A binder for this site on a ProQ/FinO domain-containing protein from Enterobacteriaceae faced a mixed chemical problem. The largely helical surface placed tryptophan, valine and other nonpolar side chains among arginines, lysines and a few acids. Covering the nonpolar groups meant finding partners for the charged ones nearby, or leaving them access to water.

The target sequence: MEKVKSLFPHLRAESGGFLPLKIGITNDFAAFLTEHPETELTLDEWSCAISCITTRQVYLLRTAVAGIPRYGLDGLPAGQVSECDAQNARRWLAVREKQKLKMKTMQEQTASTEKIER

The starting design, a 66-residue minibinder: DDEDDEKFHMFLMRAFIKFMEKNGISISSIESFSPESIKKFAPIIFGPDASSEARSKFIDAVENSD

Predicted structure:
Amino acid sequence: MEKVKSLFPHLRAESGGFLPLKIGITNDFAAFLTEHPETELTLDEWSCAISCITTRQVYLLRTAVAGIPRYGLDGLPAGQVSECDAQNARRWLAVREKQKLKMKTMQEQTASTEKIER
Amino acid sequence: DDEDDEKFHMFLMRAFIKFMEKNGISISSIESFSPESIKKFAPIIFGPDASSEARSKFIDAVENSD
Repeated sequence: MEKVKSLFPHLRAESGGFLPLKIGITNDFAAFLTEHPETELTLDEWSCAISCITTRQVYLLRTAVAGIPRYGLDGLPAGQVSECDAQNARRWLAVREKQKLKMKTMQEQTASTEKIER
Repeated sequence: DDEDDEKFHMFLMRAFIKFMEKNGISISSIESFSPESIKKFAPIIFGPDASSEARSKFIDAVENSD
């Protein structure tokens, strides 16, 4: 993730986190690597970073509304968030909240059990 | 919260492994369940290039789990 931030700072909002990304941006990055062989970021590293980026809360919030612009490697608007993708983002946010509460409850139960032991 | 983001990402990766197993993606190769294979297939669901339908099917599986 840090290498992607360094190479493409213009894809980040001033408030932090990535802007919604263009559909097809991974193909564009592959072409970018062909033209810039000195780049110290592999396609595999890119794909792992994108997996992390697109599941972060701030990214999901930015993509939860249809019509929000997406941005390509050049930092220019390229397409927009579809209603289907916005709905999926809202569903992910709901899943995230449920899992956060579930993990908190399990941690509290484990802590109580450990205290009772002695 | 970077820790909450990491926890959610790890949760999704564990759920993605189960989803791949249930959908038979690994039937053709035992090596498909390696950590390296998971990294290859994760962008199909999580990246901006993933189809909305594929993402929706994965979300359905996660929502219906537990």

Every structure and binding effect described here was a computational prediction, not a measurement. Each variant was built from the best design so far, called the template, and compared with it. All edits were to the binder.

## Variant 1: positions 12 and 48

The edits were leucine 12 to threonine, in helix 1, and proline 48 to glutamate, in the loop before helix 3. Leu12 had rested on target Thr55 and Trp92, and Pro48 on target Leu21 and Ile50. The variant ranked far worse, and the model could not place it reliably. Both edits put polar groups at nonpolar contacts, so either might have been responsible.

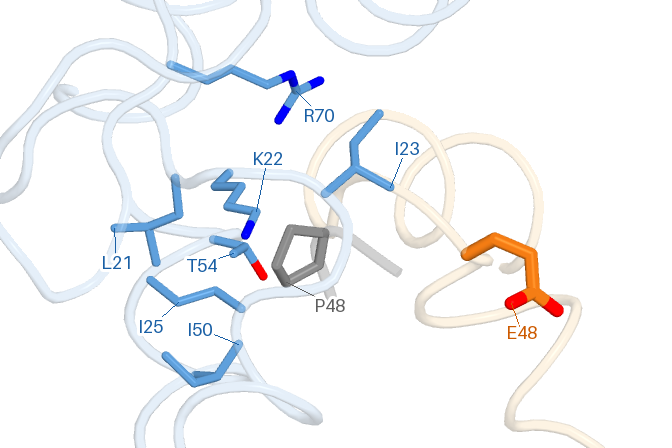
Proline 48 to glutamate, overlaid on the earlier pose near target Leu21 and Ile50, with the old side chain gray, the new one orange and target residues blue. These views use one predicted model apiece and draw its polar contacts as dashes; the discussion ignores those that don't recur across predictions.

## Variant 2: positions 8, 56 and 62

Phenylalanine 8 to tyrosine altered a helix 1 contact with target Val95 and Arg96. In helix 3, serine 56 to alanine replaced a hydrogen-bond partner of target Arg91, and valine 62 to serine a contact with target Trp92 and Val95. Together they were predicted to be very harmful, and no dependable pose emerged. New hydroxyls beside nonpolar surface may have been costly to bury.

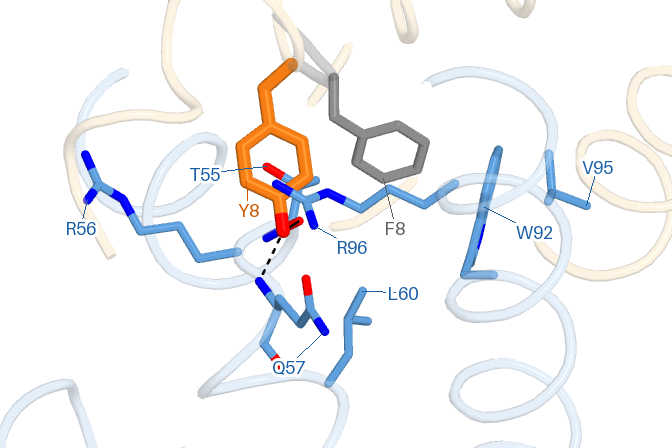
Phenylalanine 8 to tyrosine, near target Trp92, Val95 and Arg96.

## Variant 3: positions 39 and 46

This variant combined lysine 39 to glutamine, in helix 2, with phenylalanine 46 to glutamine, in the loop. Lys39 had touched target Cys48, while Phe46 lay against target Ser51 and Thr55 and hydrogen-bonded to target Thr54 through its backbone. It ranked better and became the template. Gln39 still touched Cys48, and Gln46 hydrogen-bonded to target Trp92. An amide may have suited these polar neighbours, though removing a positive charge could also have helped.

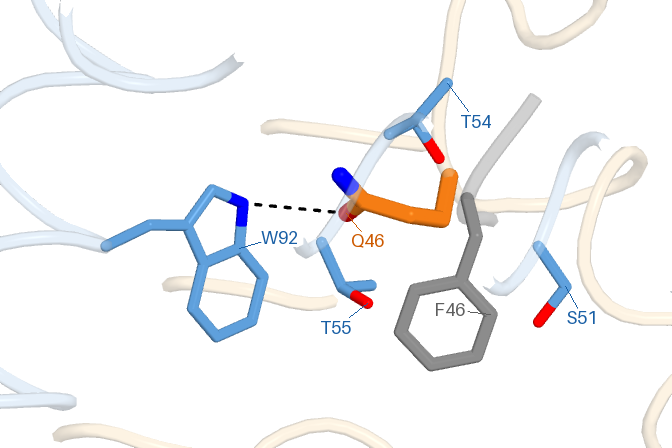
Phenylalanine 46 to glutamine, among target Ser51, Thr54, Thr55 and Trp92.

## Variant 4: positions 12, 48 and 49

The edits were leucine 12 to alanine, proline 48 to glycine and aspartate 49 to glutamate. Leu12 had covered target Thr55 and Trp92. In this template, Pro48 met target Leu21, Ile23 and Gly24, and Asp49 hydrogen-bonded to target Ile25 and Thr26. Predicted affinity was lower. The binder shifted, Ala12 and Gly48 only grazed the target, and Glu49 found no lasting partner. Less packing and a looser loop were plausible causes.

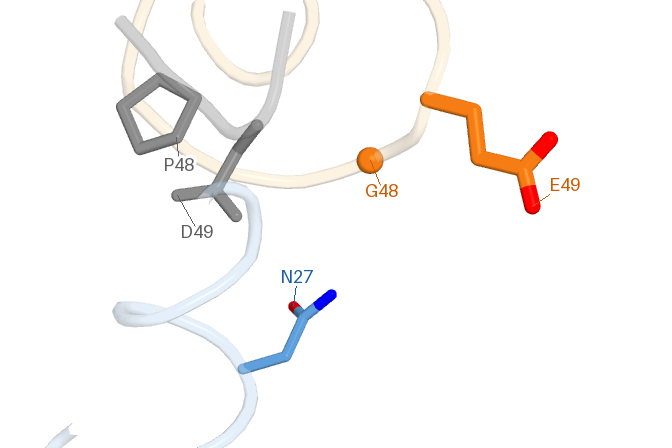
Proline 48 to glycine and aspartate 49 to glutamate near target Asn27, with the old binder overlaid on the new pose.

## Variant 5: positions 44, 56 and 65

Isoleucine 44 to alanine and serine 65 to alanine changed residues with no stable target contact, while serine 56 to aspartate changed one that brushed target Asn88. By the model, this variant was more likely to bind, and all three edits were carried forward. The alanines stayed off the target, Asp56 lightly touched target Arg91, and binder Gln46 gained hydrogen bonds to target Thr54. An acid near arginine may have helped, but no edit was tested alone.

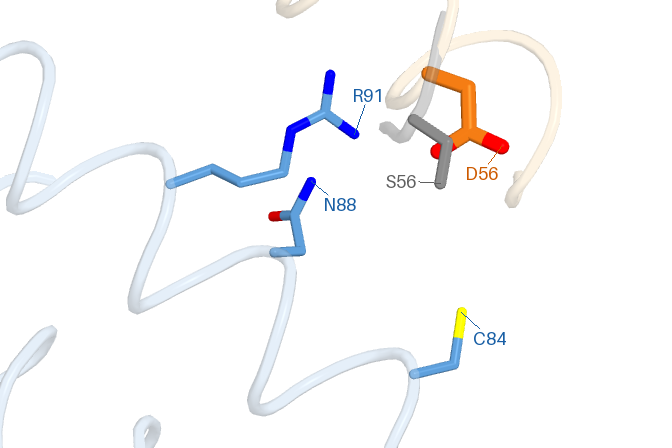
Serine 56 to aspartate, beside target Asn88 and Arg91.

## Variant 6: positions 2 and 48

Aspartate 2 to alanine was paired with proline 48 to methionine. Asp2 had formed a salt bridge with target Arg56, and Pro48 had met target Leu21 and Gly24. Predicted affinity was much lower. Ala2 lost touch with the target. Met48 still reached Leu21, but the backbone hydrogen bond to Gly24 was gone, and binder Pro43 left target Ser47 and Ile50. Proline's rigidity may have helped position this whole stretch.

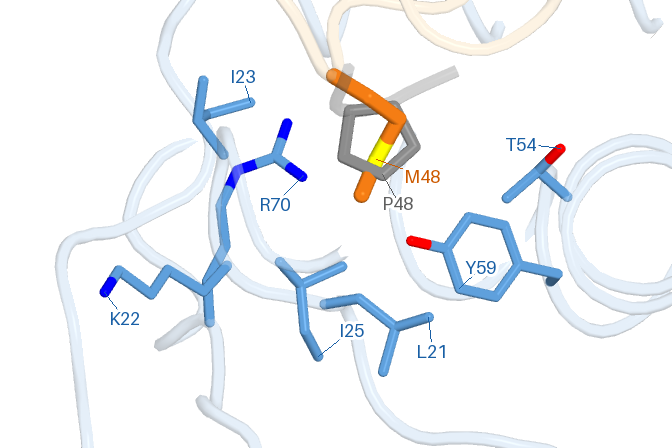
Proline 48 to methionine, near target Leu21, Ile23 and Thr54.

## Variant 7: positions 1 and 2

At the N-terminus, the edits were aspartate 1 to serine and aspartate 2 to tyrosine. Asp1 had no regular partner, whereas Asp2 paired with target Arg56. The combination was predicted to be helpful and became the template. Ser1 skimmed target Gln57 and Arg96, and Tyr2 packed against Arg56. An aromatic ring can lie along arginine's flat, charged group, which may have made up for the salt bridge.

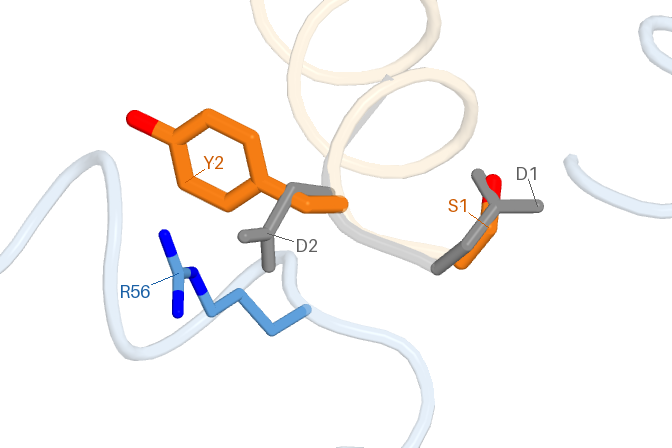
Aspartate 2 to tyrosine and aspartate 1 to serine, with target Arg56.

## Variant 8: positions 8 and 55

Phenylalanine 8 to methionine replaced the ring that lay against target Thr55, Val95 and Arg96. Arginine 55 to aspartate, in helix 3, reversed the charge paired with target Asp85. The variant was far less likely to bind, by the model, and its placement was uncertain. A flexible chain may have filled the ring's space poorly, and the two aspartates may have repelled each other.

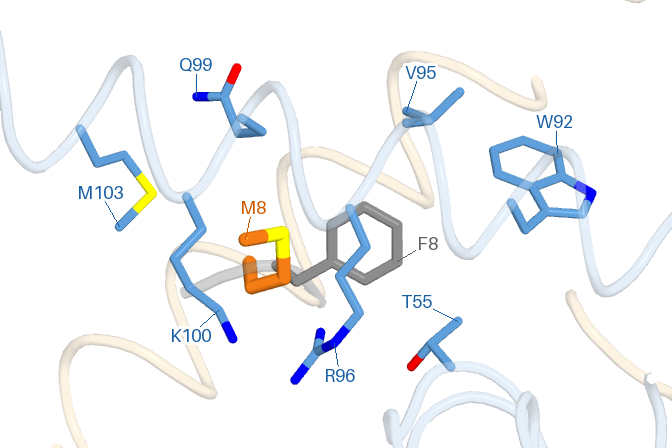
Phenylalanine 8 to methionine, near target Thr55, Trp92, Val95 and Arg96.

## Variant 9: positions 45, 59 and 63

The edits were isoleucine 45 to methionine, isoleucine 59 to methionine and glutamate 63 to alanine. Ile45 had no consistent target contact, Ile59 sat against target Arg91 and Trp92, and Glu63 formed a salt bridge with Arg91. This set ranked much worse. Met59 kept the same partners, but Ala63 only brushed target Lys98, and binder Phe8 and His9 lost contact with target Thr55. The missing salt bridge was one likely contributor.

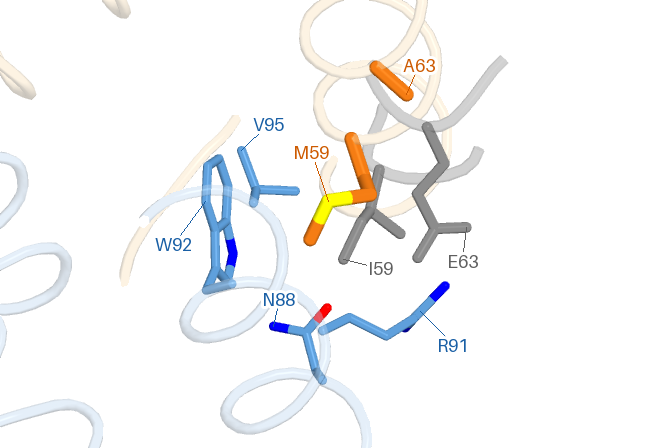
Isoleucine 59 to methionine and glutamate 63 to alanine, near target Arg91 and Trp92.

## Variant 10: positions 2, 8 and 40

Tyrosine 2 to phenylalanine, phenylalanine 8 to proline and lysine 40 to glutamate came together. Tyr2 had touched target Arg56, Phe8 had covered target Thr55, Val95 and Arg96, and Lys40 had paired with target Asp44. Predicted affinity fell sharply. The binder moved, bringing Phe2 to target Gly16 and Pro8 to target Met1 and Cys52, and leaving Glu40 unpartnered. Proline lacks a backbone amide hydrogen and may have distorted helix 1.

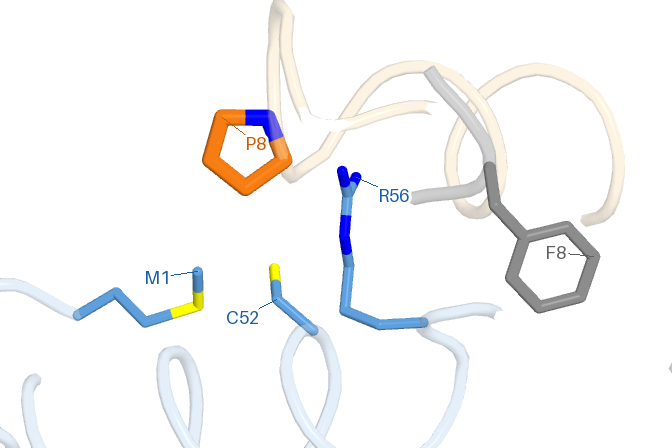
Phenylalanine 8 to proline near target Met1, Cys52 and Arg56, with the old binder overlaid on the new pose.

## Variant 11: positions 11 and 42

Phenylalanine 11 to leucine changed a helix 1 contact with target Gln99, and alanine 42 to isoleucine enlarged a helix 2 residue that just reached target Ser51. The pair was predicted to be harmful. Leu11 still met Gln99 and Ile42 pressed against Ser51, while binder Phe8 exchanged target Val95 for Trp92. Extra bulk at position 42 may have altered how the helices sat.

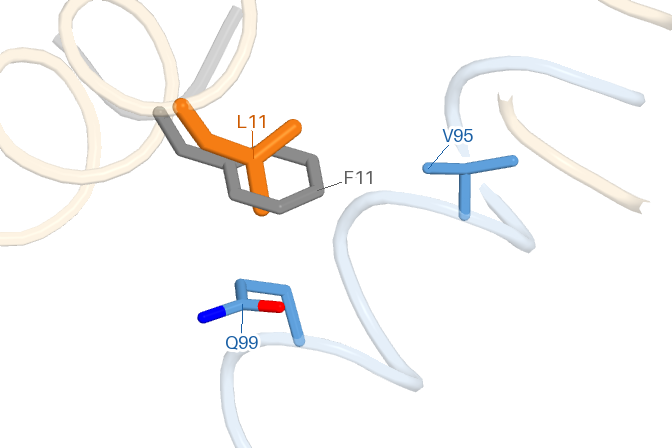
Phenylalanine 11 to leucine, beside target Val95 and Gln99.

## Variant 12: positions 1 and 11

The edits were serine 1 to tryptophan and phenylalanine 11 to asparagine. Ser1 had lightly touched target Gln57 and Arg96, and Phe11 had leaned on target Gln99. The result ranked far worse, with no trustworthy pose. Position 11 may have needed a broad nonpolar surface, although the bulky new terminus could not be ruled out.

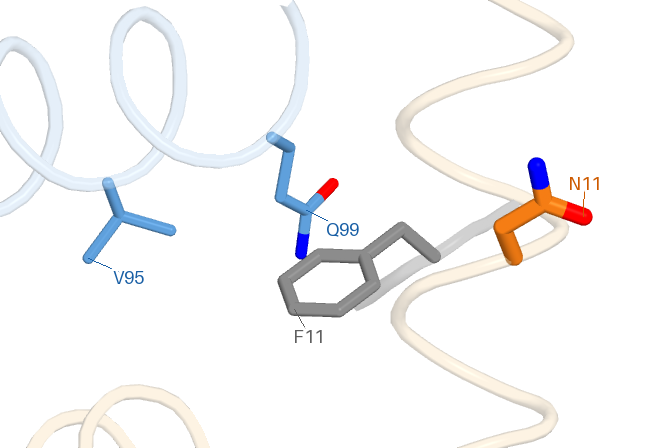
Phenylalanine 11 to asparagine, beside target Val95 and Gln99.

## Variant 13: positions 8, 46 and 48

This variant carried phenylalanine 8 to tryptophan, glutamine 46 to serine and proline 48 to valine. Phe8 had touched target Thr55, Val95 and Arg96, Gln46 had linked target Thr54 and Trp92, and Pro48 had rested on target Leu21. The model rated it less likely to bind. Trp8 added target Trp92 and a hydrogen bond to Thr55's backbone, and Val48 added target Ile23, Ile25 and Thr54. Ser46, however, met only target Ser51. The wider packing perhaps failed to offset the loss of glutamine's reach.

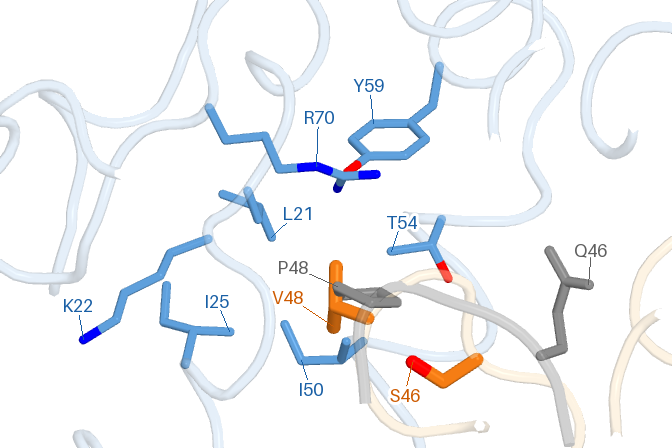
Proline 48 to valine and glutamine 46 to serine, near target Leu21, Ile25 and Thr54.

## Variant 14: positions 40, 55 and 60

Lysine 40 to isoleucine, arginine 55 to threonine and aspartate 60 to glutamate changed residues that had formed salt bridges with target Asp44, Asp85 and Arg91, respectively. The edits were predicted to be harmless but brought no clear gain, so the template stayed. Ile40 packed against Asp44, Thr55 of the binder met target Asn88, and Glu60 only grazed Arg91. Those bridges seemed dispensable, perhaps because water competed for them, or because binder Ser52 compensated by hydrogen-bonding to Asp85.

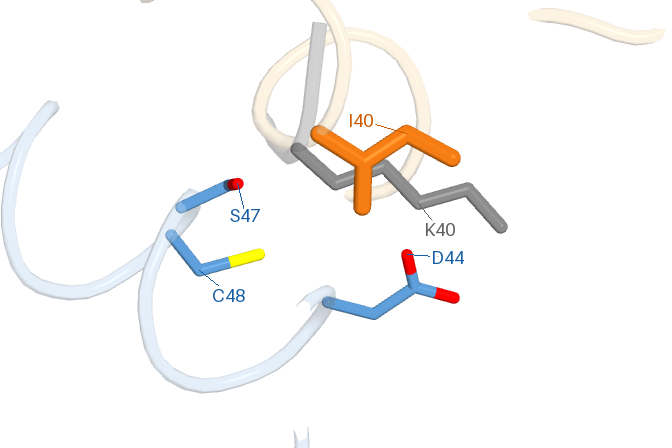
Lysine 40 to isoleucine, near target Asp44, Ser47 and Cys48.

## Variant 15: positions 1, 8 and 39

The edits were serine 1 to alanine, phenylalanine 8 to tyrosine and glutamine 39 to lysine. Ser1 had skimmed target Gln57 and Arg96, Phe8 had lain against target Thr55, Val95 and Arg96, and Gln39 had touched target Cys48. Predicted affinity was far lower, and the model settled on no reliable arrangement. Variant 2 had also carried Tyr8, which suggested, without proving, that its hydroxyl fitted poorly.

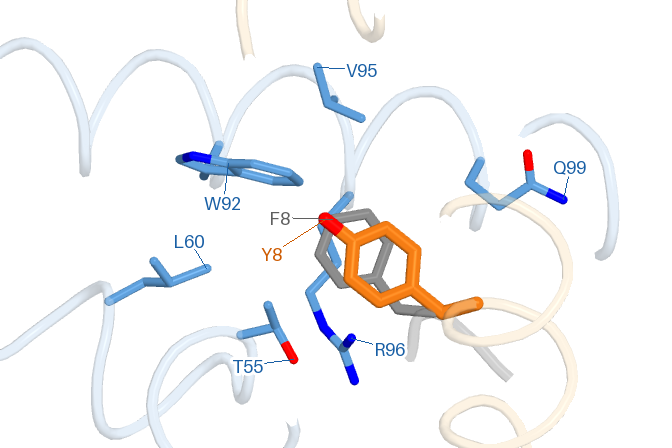
Phenylalanine 8 to tyrosine, among target Thr55, Leu60, Trp92 and Val95.

## Variant 16: positions 42 and 46

Alanine 42 to tyrosine accompanied glutamine 46 to isoleucine. Ala42 had brushed target Ser51, while Gln46 hydrogen-bonded to the backbone of target Thr54 and touched target Trp92. These edits were predicted to be strongly harmful. Both new residues packed against Ser51, and Ile46 kept Trp92 but lost the hydrogen bond. Binder His9 lost its hold on target Ser51 and Thr55, possibly through crowding.

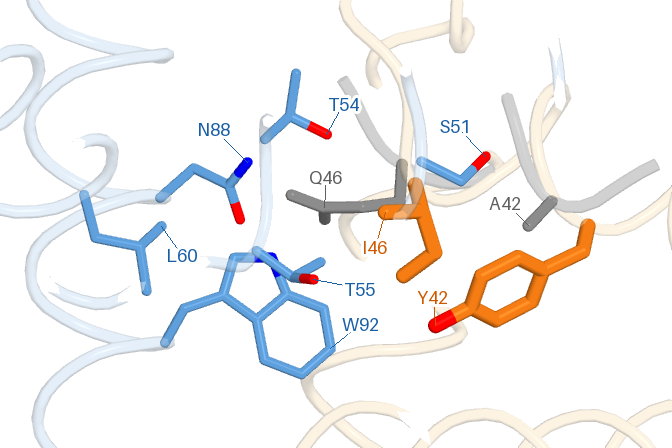
Glutamine 46 to isoleucine and alanine 42 to tyrosine, near target Ser51, Thr54 and Trp92.

## Variant 17: positions 12 and 48

Leucine 12 to lysine and proline 48 to lysine changed residues that had rested on target Thr55 and Trp92, and on target Leu21, respectively. The variant ranked much worse and could not be placed with confidence. As in variant 1, polar groups replaced nonpolar contacts, and stripping water from them would probably have been costly.

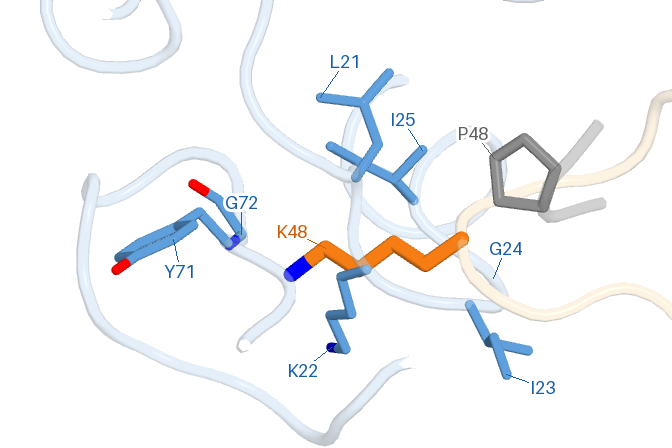
Proline 48 to lysine, overlaid on the earlier pose near target Leu21, Lys22 and Ile23.

## Variant 18: positions 30 and 43

Isoleucine 30 to valine changed a loop residue with no persistent target contact. Proline 43 to aspartate changed a helix 2 residue seated on target Ser47 and Ile50. By the model, binding was less likely. Neither new residue held onto the target, and binder Gln39 and Lys40 lost target Cys48 and Asp44. A carboxylate was probably a poor substitute for a nonpolar ring beside isoleucine.

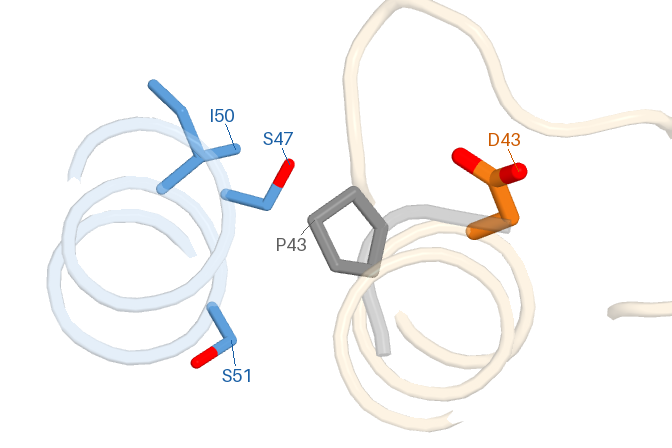
Proline 43 to aspartate, near target Ser47, Ile50 and Ser51.

## Variant 19: positions 5, 42 and 63

The edits were aspartate 5 to glutamate, alanine 42 to valine and glutamate 63 to methionine. Asp5 had engaged target Arg56, Gln57 and Arg96, Ala42 had just reached target Ser51, and Glu63 had paired with target Arg91. Predicted affinity was much lower. Glu5 kept the same partners, Val42 packed against Ser51, and Met63 touched Arg91 without a salt bridge. Binder His9 again lost its hydrogen bond to Ser51. Both crowding and the missing charge could have contributed.

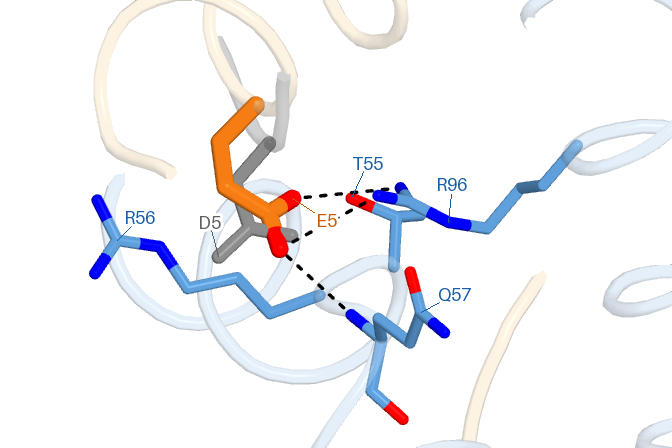
Aspartate 5 to glutamate, among target Arg56, Gln57 and Arg96.

## What the predictions favored

The best design was variant 7, which ranked far better than the start and had a confidently predicted interface. It retained Gln39 and Gln46 from variant 3 and Ala44, Asp56 and Ala65 from variant 5, and added Ser1 and Tyr2.

Its sequence: SYEDDEKFHMFLMRAFIKFMEKNGISISSIESFSPESIQKFAPAIQGPDASSEARDKFIDAVENAD

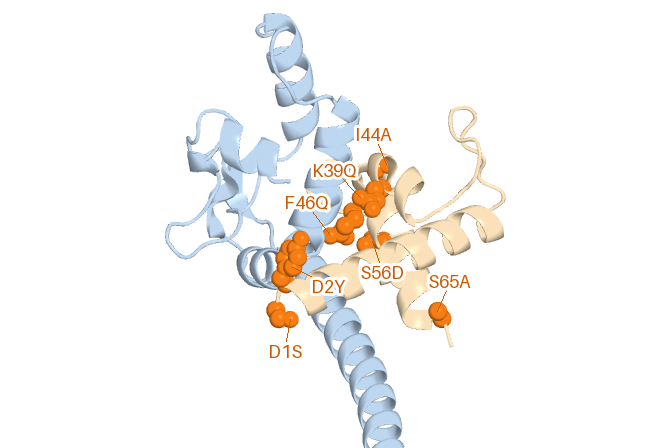
The final complex, with the target pale blue, the binder pale orange and side chains that differ from the start as orange spheres.

Because edits always came in groups, the preferences at individual positions remained inferences. The predictions favored a nonpolar center, with binder Phe8, Leu12, Phe58, Ile59 and Val62 covering the target surface around Thr55, Trp92 and Val95, and binder Phe11 against target Gln99. Around target Ser51 and Thr54, they favored hydrogen-bonding side chains at binder positions 9 and 46, histidine and glutamine, with a small alanine at 42. Binder Pro43 and Pro48 supplied compact, rigid contacts with target Ile50 and Leu21.

Toward the edges, the best design placed binder Tyr2 against target Arg56, and the binder acids Asp5 and Glu63 against target Arg96 and Arg91. The salt bridges from binder positions 40, 55 and 60 appeared more negotiable. The predictions argued against replacing Phe8 or either of those prolines, shrinking or charging Leu12, enlarging Ala42, removing the acid at 63, and placing binder acids opposite target Asp44 or Asp85.